Substitutions in a minibinder against a Limosilactobacillus matrixin

The target was a matrixin family metalloprotease from Limosilactobacillus, possibly a single domain of the full protein. The site was the cleft around its histidine-rich metal-binding motif, together with a neighboring aromatic patch and a helix near the N-terminus.

The target sequence was: MLTQSWLHRITGKEVATPTKQNADQQTGAQDTPADARWEQNSATIYVNISNPVLKNATDTAIAQWNNTKSFTFKIVNDKNANISVSAVNDPNNGAAGLTNTSMNSVTGYYLHATVELNSYYLLNPAFGYSQERIVNTAEHELGHAIGLQHTNKISVMQPAGSYYPIQSRDIEAVKALYSRTPQPIIAENNSNR

The starting binder, 63 residues long, was: MREEFKEFLKDFKELIEKYPDEAQEISDAYAEEFFGNPKFKGFIPEFHAFVLANGLKVIPPNR

Folding the sequences together gives this model.
Amino acid sequence: MLTQSWLHRITGKEVATPTKQNADQQTGAQDTPADARWEQNSATIYVNISNPVLKNATDTAIAQWNNTKSFTFKIVNDKNANISVSAVNDPNNGAAGLTNTSMNSVTGYYLHATVELNSYYLLNPAFGYSQERIVNTAEHELGHAIGLQHTNKISVMQPAGSYYPIQSRDIEAVKALYSRTPQPIIAENNSNR
Amino acid sequence: MREEFKEFLKDFKELIEKYPDEAQEISDAYAEEFFGNPKFKGFIPEFHAFVLANGLKVIPPNR
């Protein structure tokens, strides 16, 4: 039996929109950097994908971000690159793409990022991904690897569906991010730390 | 546990039949509840098959 909250959504009582922005609880300096980024507007990237559809989508997404002139991914054949991209086939994950970052919490600069593309969703005809939406998914995850967060506006950074490629607001967000100094993170903190 | 999942789908089916104009919104709300319940994790393929069988879209998130 379900809770009453979604019944309120259906019966016309609005529910507060989830203002999403919460994965990172802004004030949680421990785990949630406000403006974390690479030290330069560029990073090395290792594409560890053998499936040709996902590799093509990843290479296309890299080229599309590079073409914006806001950030440059430098493809290298070195598993110690700043960013590693791989494919998984995980029917139990629920997500089409996933990016994780690690950072120096004193400086706010990224140390490493991993990007996973989930073939269970992206390559399964039942979910209806066109090649274009697979590219959009790769662009979205690379947007996270640059330092962008979700938005509900028309953007490659919408949290689900991958319906939009890179938009001019995304380019502007990258340029703004890389014109600021990152806020330091305390979670590391410190402490001897 | 399979019984709790069966009841979850039964309630879902009843609602989309009762409110067909909101079926996709109902489905998205049910997906939120489904993925928020760790006891349902073993039923992801069955849940997606149910959504698709009712002519609705599965919209996977990106993280």

The binder had three helices and a C-terminal tail, whose residues V58 to R63 lay along the cleft. Every structure and effect I describe came from computer prediction, and none was measured. In each round, a script made substitutions in the best design so far, which I call the parent sequence. Substituted positions always belong to the binder.

1. We began with E33->F and L52->Y. E33 had no steady target contact, while L52, in the third helix, rested on target A126. The way I saw it, the pair was a predicted loss for binding, and the starting design remained the parent. The variant could not be placed reliably, so its contacts offered no explanation.

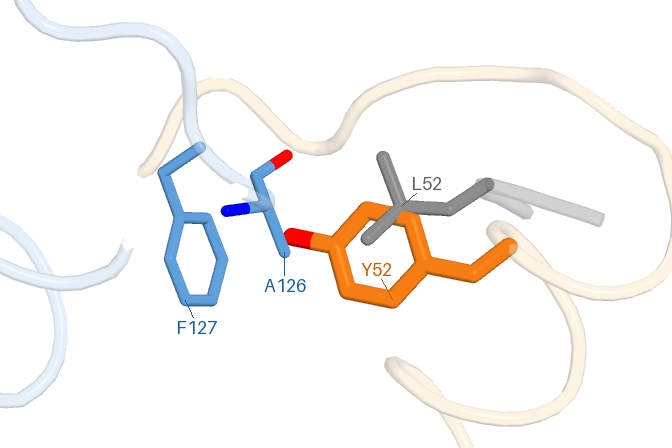
L52->Y is shown near target A126 and F127, with the old side chain gray, the new one orange and target residues blue. Each close-up shows one of several predicted models, with close polar atoms joined by dashes; the description keeps to bonds found in a majority of the models.

2. Next came F12->L and H48->E. F12 made no lasting target contact, and H48, in the third helix, lay against target Y121 and F127. Our calculations indicated that the pair favored complex formation, and it was carried forward as the new parent sequence. E48 kept that packing and added hydrogen bonds to target Y120 and Y121, while L12 stayed off the interface. Elsewhere, binder A29 and Y30 reached target K13, and binder P60 lost a backbone hydrogen bond to target G161. A carboxylate is a good acceptor for tyrosine hydroxyls, which may explain the gain, although neither substitution was tested alone.

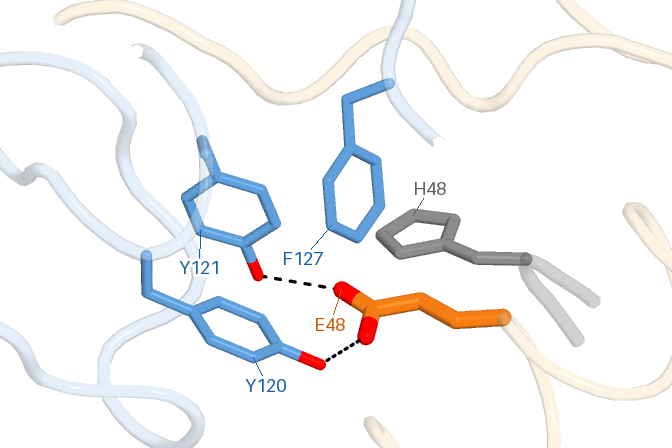
H48->E is shown with target Y120, Y121 and F127.

3. This round combined E22->D and E32->K. E22, in a loop, touched target W6. E32, in the second helix, leaned on target V15 and hydrogen-bonded to the backbone of target A16. The pair was predicted to be strongly unfavorable for binding and was dropped. No dependable pose emerged, but lysine could not have replaced glutamate as a hydrogen-bond acceptor, which may have mattered.

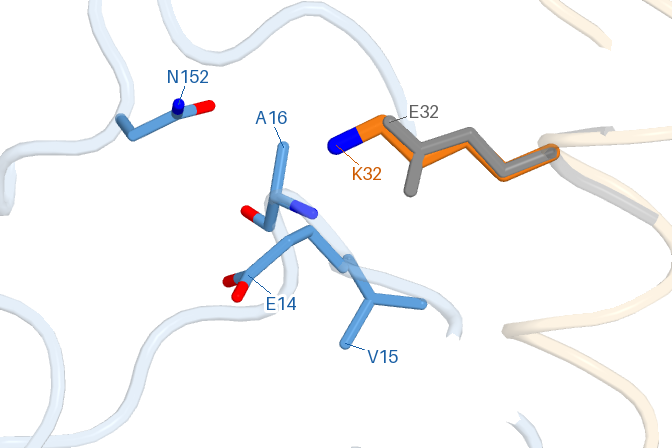
E32->K is overlaid on the parent's pose, near target V15 and A16.

4. Then came E32->M, at that same helical contact, and R63->E. The terminal R63 lay on target A95 and made backbone hydrogen bonds with target G97 and T99. As for this pair, the binder ended up binding far worse in the prediction, and the parent stood. Its placement was uncertain; a lost acceptor or the reversed terminal charge could have been responsible.

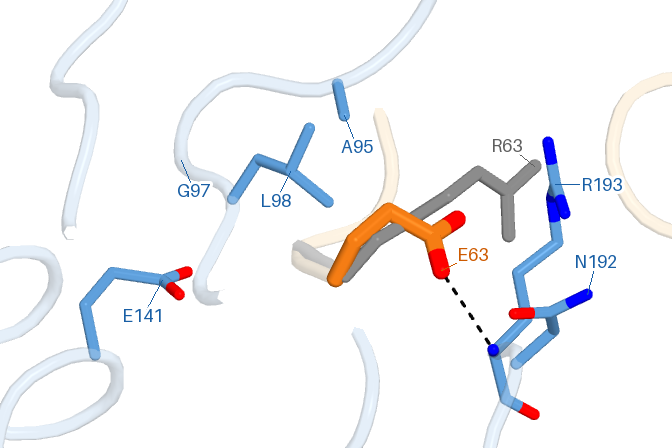
R63->E is shown with target A95, G97 and L98.

5. A29->I and Y30->F altered the second helix, where A29 touched target K13 and Y30 touched target T11 and K13. When these were evaluated, the result was predicted to be about as tight a binder as the parent sequence, which was retained. I29 now met target R9 and I10, F30 had no steady partner, and binder E33 no longer packed against target K13. The new packing perhaps offset the old.

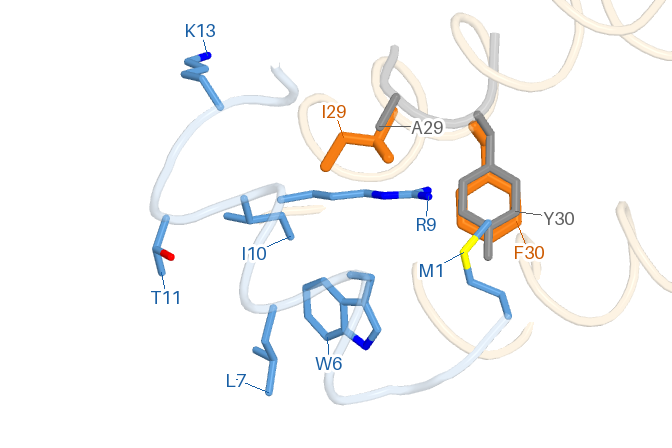
A29->I and Y30->F are shown with target R9, I10, T11 and K13.

6. V58->E and I59->L changed the start of the tail, where V58 sat against target F127 and I59 against target A160. To my eye, the prediction was a large loss for binding, so neither was kept. There was no trustworthy pose, though a charge beside an aromatic ring, or the loss of beta-branching in an extended segment, seemed a plausible cost.

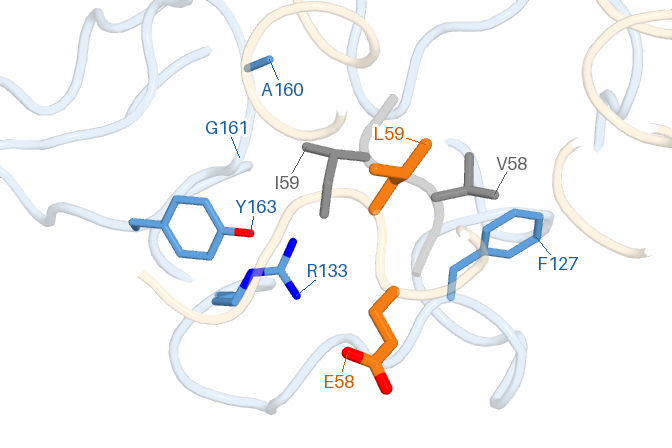
V58->E and I59->L are overlaid on the parent's pose, near target F127 and A160.

7. The next pair was E33->Q and R63->P. In the parent, E33 formed a salt bridge with target K13, and R63 paired with the target's strand at G97 and T99. Our calculations indicated that these substitutions strongly disfavored complex formation, and they were discarded. The bound arrangement was unresolved. Glutamine lacks the charge and proline the backbone NH, so either interaction might have suffered.

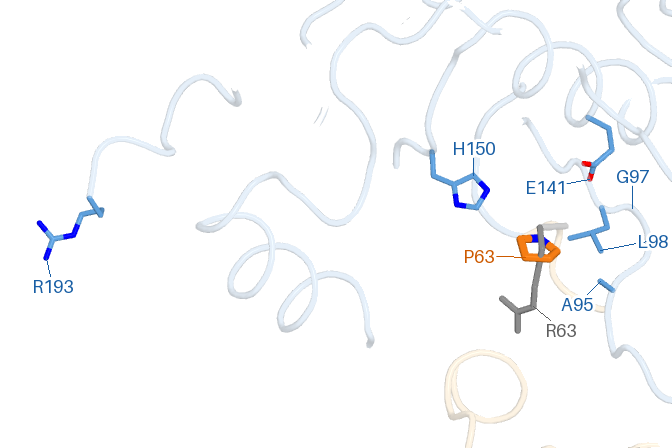
R63->P is shown with target A95, G97 and L98.

8. I59->N and N62->F both fell in the tail. I59 touched target A160, while N62 lay on target H140 and hydrogen-bonded to target S162 and, through its backbone, to target H150 and P159. The combination was computed to be highly unfavorable for binding, leaving the parent unchanged. Without a credible pose, I could only suspect that phenylalanine was too bulky for this polar niche, or asparagine too polar for position 59.

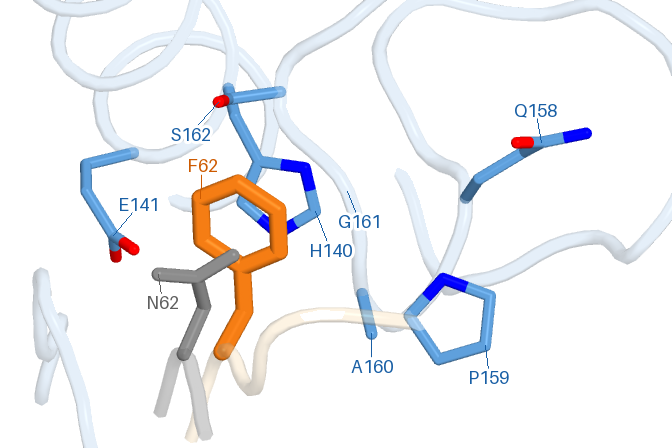
N62->F is shown with target H140, P159 and S162.

9. Y30->W and E32->R returned to the second helix, where Y30 contacted target T11 and K13, and E32 contacted target V15 and A16. With these, the modelled binder ended up binding much worse, and the parent stayed. No clear binding mode appeared; the larger side chains may have crowded this stretch.

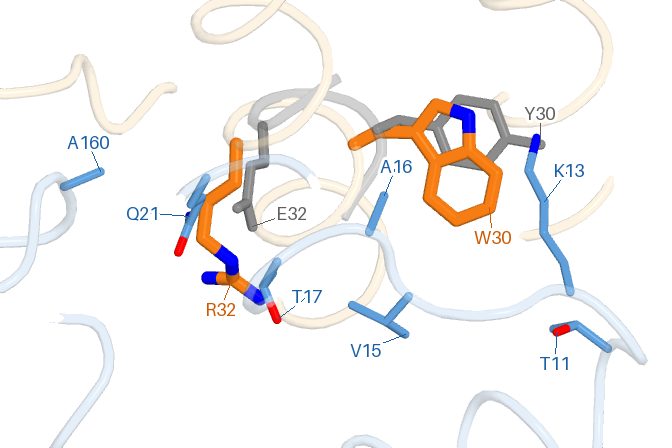
Y30->W and E32->R are shown with target T11, K13, V15 and A16.

10. V58->I and R63->E flanked the tail, at its contacts with target F127 and with target A95, G97 and T99. On evaluation, this was a looser predicted binder than the parent sequence and was set aside. I58 still touched target F127. E63 kept target A95 and G97 and added packing on target L98, but lost the backbone bond to target T99. Binder E48 also lost its bond to target Y120. Those missing hydrogen bonds may have outweighed the added packing.

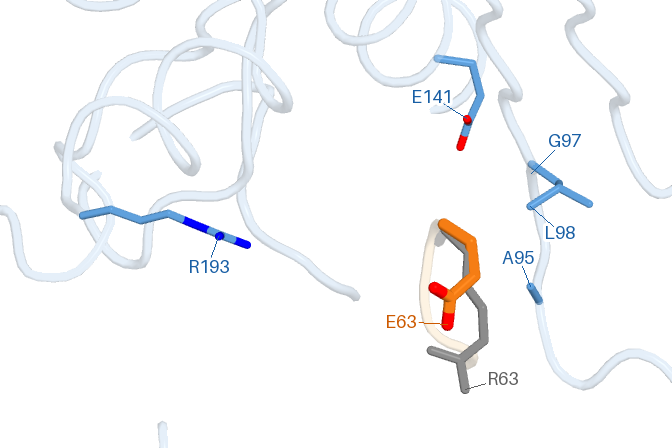
R63->E is shown with target A95, G97, L98 and E141.

11. E48->Y came with P61->F. E48 bonded to target Y120 and Y121, and P61 rested on target G94 while pairing with the backbone of target A96. As I read it, this was a predicted loss for binding, and the parent held. The variant found no convincing position, possibly because an aromatic ring was too large at one of these sites.

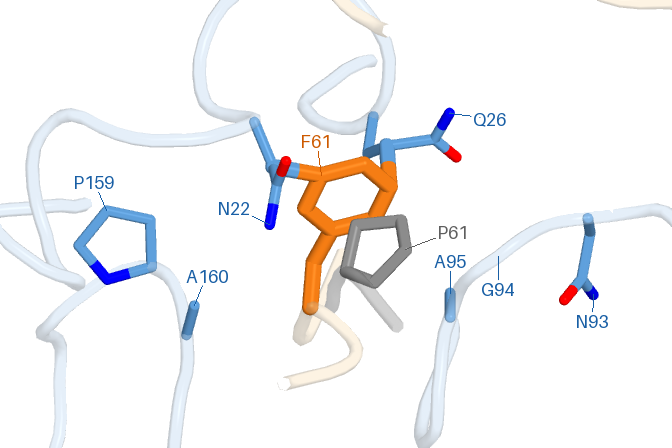
P61->F is shown with target N93, G94 and A95.

12. E48->H and R63->Y restored the original histidine beside the target tyrosines and replaced the arginine lying on target A95. Our calculations indicated that the pair disfavored complex formation, so it was not adopted. Its contacts were uncertain. The result fit a preference for glutamate at position 48, but the terminal tyrosine could equally have caused it.

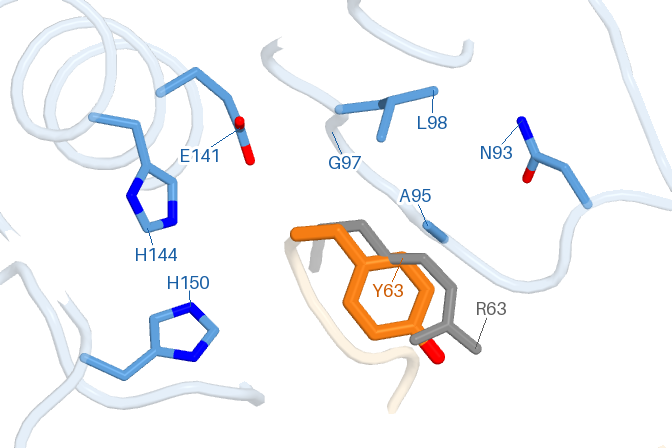
R63->Y is shown with target A95, G97 and H144.

13. L15->Y and I44->T followed. L15, in the first helix, nestled against target I10 and T11, while I44, in the third, only grazed target Y121 and the target loop from P91 to G94. The pair was predicted to be very unfavorable for binding and went no further. With no reliable pose, I could not distinguish a disturbed interface from disturbed packing among the binder's helices.

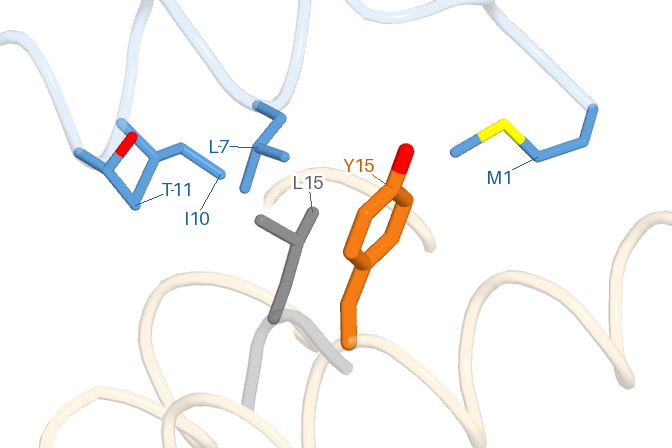
L15->Y is shown with target L7, I10 and T11.

14. E25->Y and I44->W put aromatic rings where E25, in the second helix, had brushed target L7 and I44 had skimmed that same target loop. As for these, the binder ended up with far worse computed binding, and the parent remained. Its location was ill-defined, and such faint original contacts did not explain the loss.

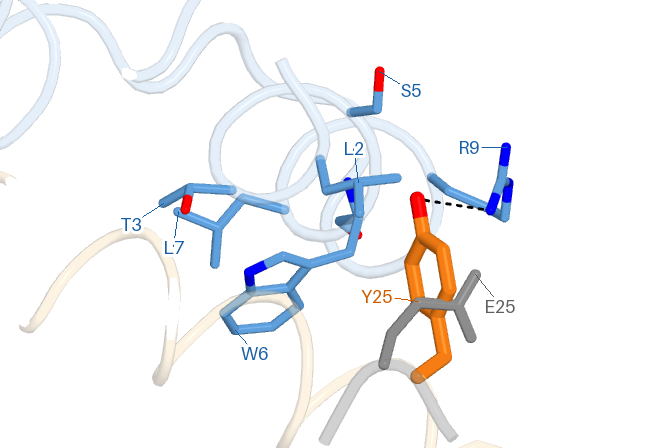
E25->Y is shown with target W6, L7 and R9.

15. E32->V and R63->K replaced the glutamate bonded to target A16 and the arginine over target A95. The evaluated variant was expected to be a much looser binder than the parent sequence and was not kept. No firm pose was available. Lysine preserved the terminal charge, but that did not rescue a variant that also carried valine, a poor helix former.

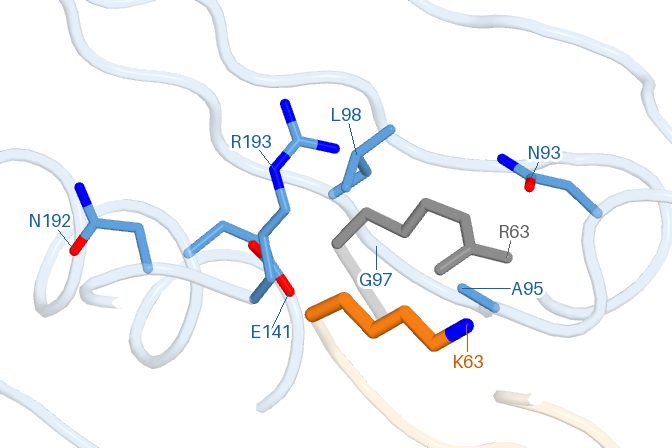
R63->K is shown with target A95, G97 and L98.

16. E25->F and P45->Q involved residues at the fringe, lightly touching target L7 and N92, respectively. The way I saw it, the pair was a large predicted loss for binding, and the parent was unchanged. The complex was too uncertain to supply a reason, though the proline may have helped shape the third helix.

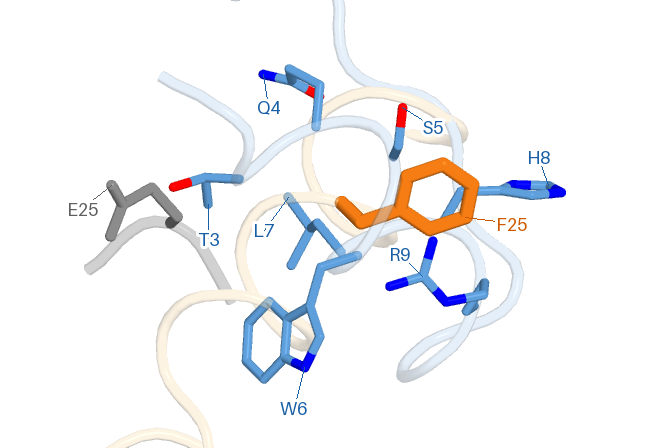
E25->F is overlaid on the parent's pose, near target W6, L7 and R9.

17. K41->Q accompanied N62->T. K41, in a loop, scarcely reached target N92, whereas N62 sat among target H140, H150, P159 and S162. Our calculations indicated that the pair greatly disfavored complex formation, and it was dropped. The variant had no settled placement; perhaps threonine, although polar, could not reproduce asparagine's reach.

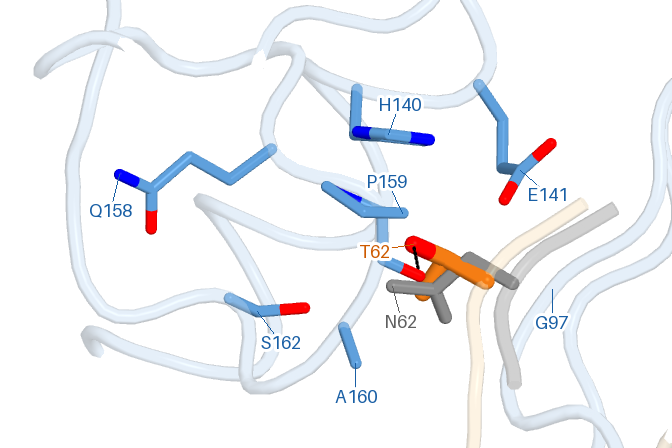
N62->T is shown with target H140, P159 and S162.

18. Y30->F was paired with P60->I. Y30 touched target T11 and K13, and P60, in the tail, lay against target Y121 and Y129. The pair was predicted to be strongly favorable for binding and became the parent sequence. I60 fitted against target A95, A96, Y121 and F127 and made a backbone hydrogen bond to target G161. F30 had no steady contact, and binder A29 and E33 let go of target K13, while binder L15 gained target W6 and binder I59 gained target G161. Isoleucine offers a branched hydrophobic side chain and a free backbone NH, which plausibly suited the cleft. Y30->F had also appeared in the neutral round 5, but with another partner, so neither substitution was isolated.

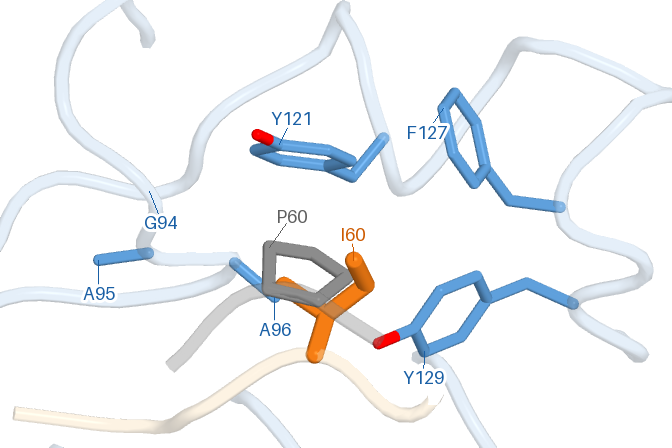
P60->I is shown with target A95, A96, Y121 and F127.

The best design came from round 18 and carried F12->L, Y30->F, H48->E and P60->I. It was predicted to bind far better than the start, with a confidently modelled interface.

Its sequence was: MREEFKEFLKDLKELIEKYPDEAQEISDAFAEEFFGNPKFKGFIPEFEAFVLANGLKVIIPNR

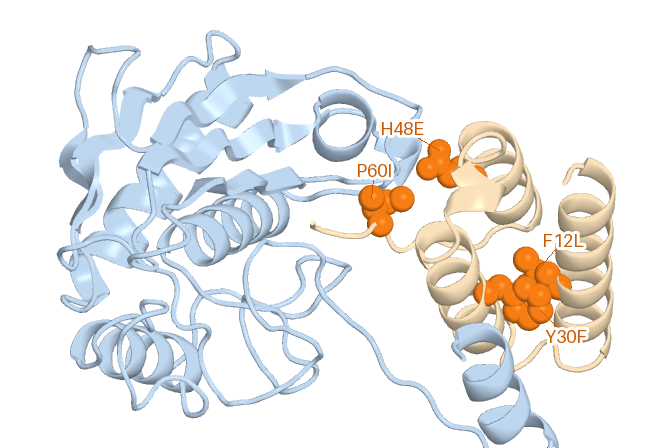
The whole final complex is shown with the target pale blue, the binder pale orange and side chains that differ from the start as orange spheres.

So what did this target want? The predictions favored an extended binder tail whose backbone paired with target A96, G97, P159 and G161. They favored branched hydrophobic side chains at binder positions 58 to 60, followed by proline, asparagine beside target H140 and S162, and a terminal arginine. Outside the cleft, they favored glutamate at binder position 48, hydrogen-bonded to target Y121. Contacts with the target's N-terminal region shifted between designs; in the best one, binder L15, I26 and A29 covered target W6 and I10, and binder E25 formed a salt bridge with target R9.

Because substitutions always came in pairs, the warnings were tentative. The predictions argued against replacing binder E32, N62 or R63, against polar residues at positions 58 and 59, and against aromatic bulk at positions 15, 25, 44 and 61.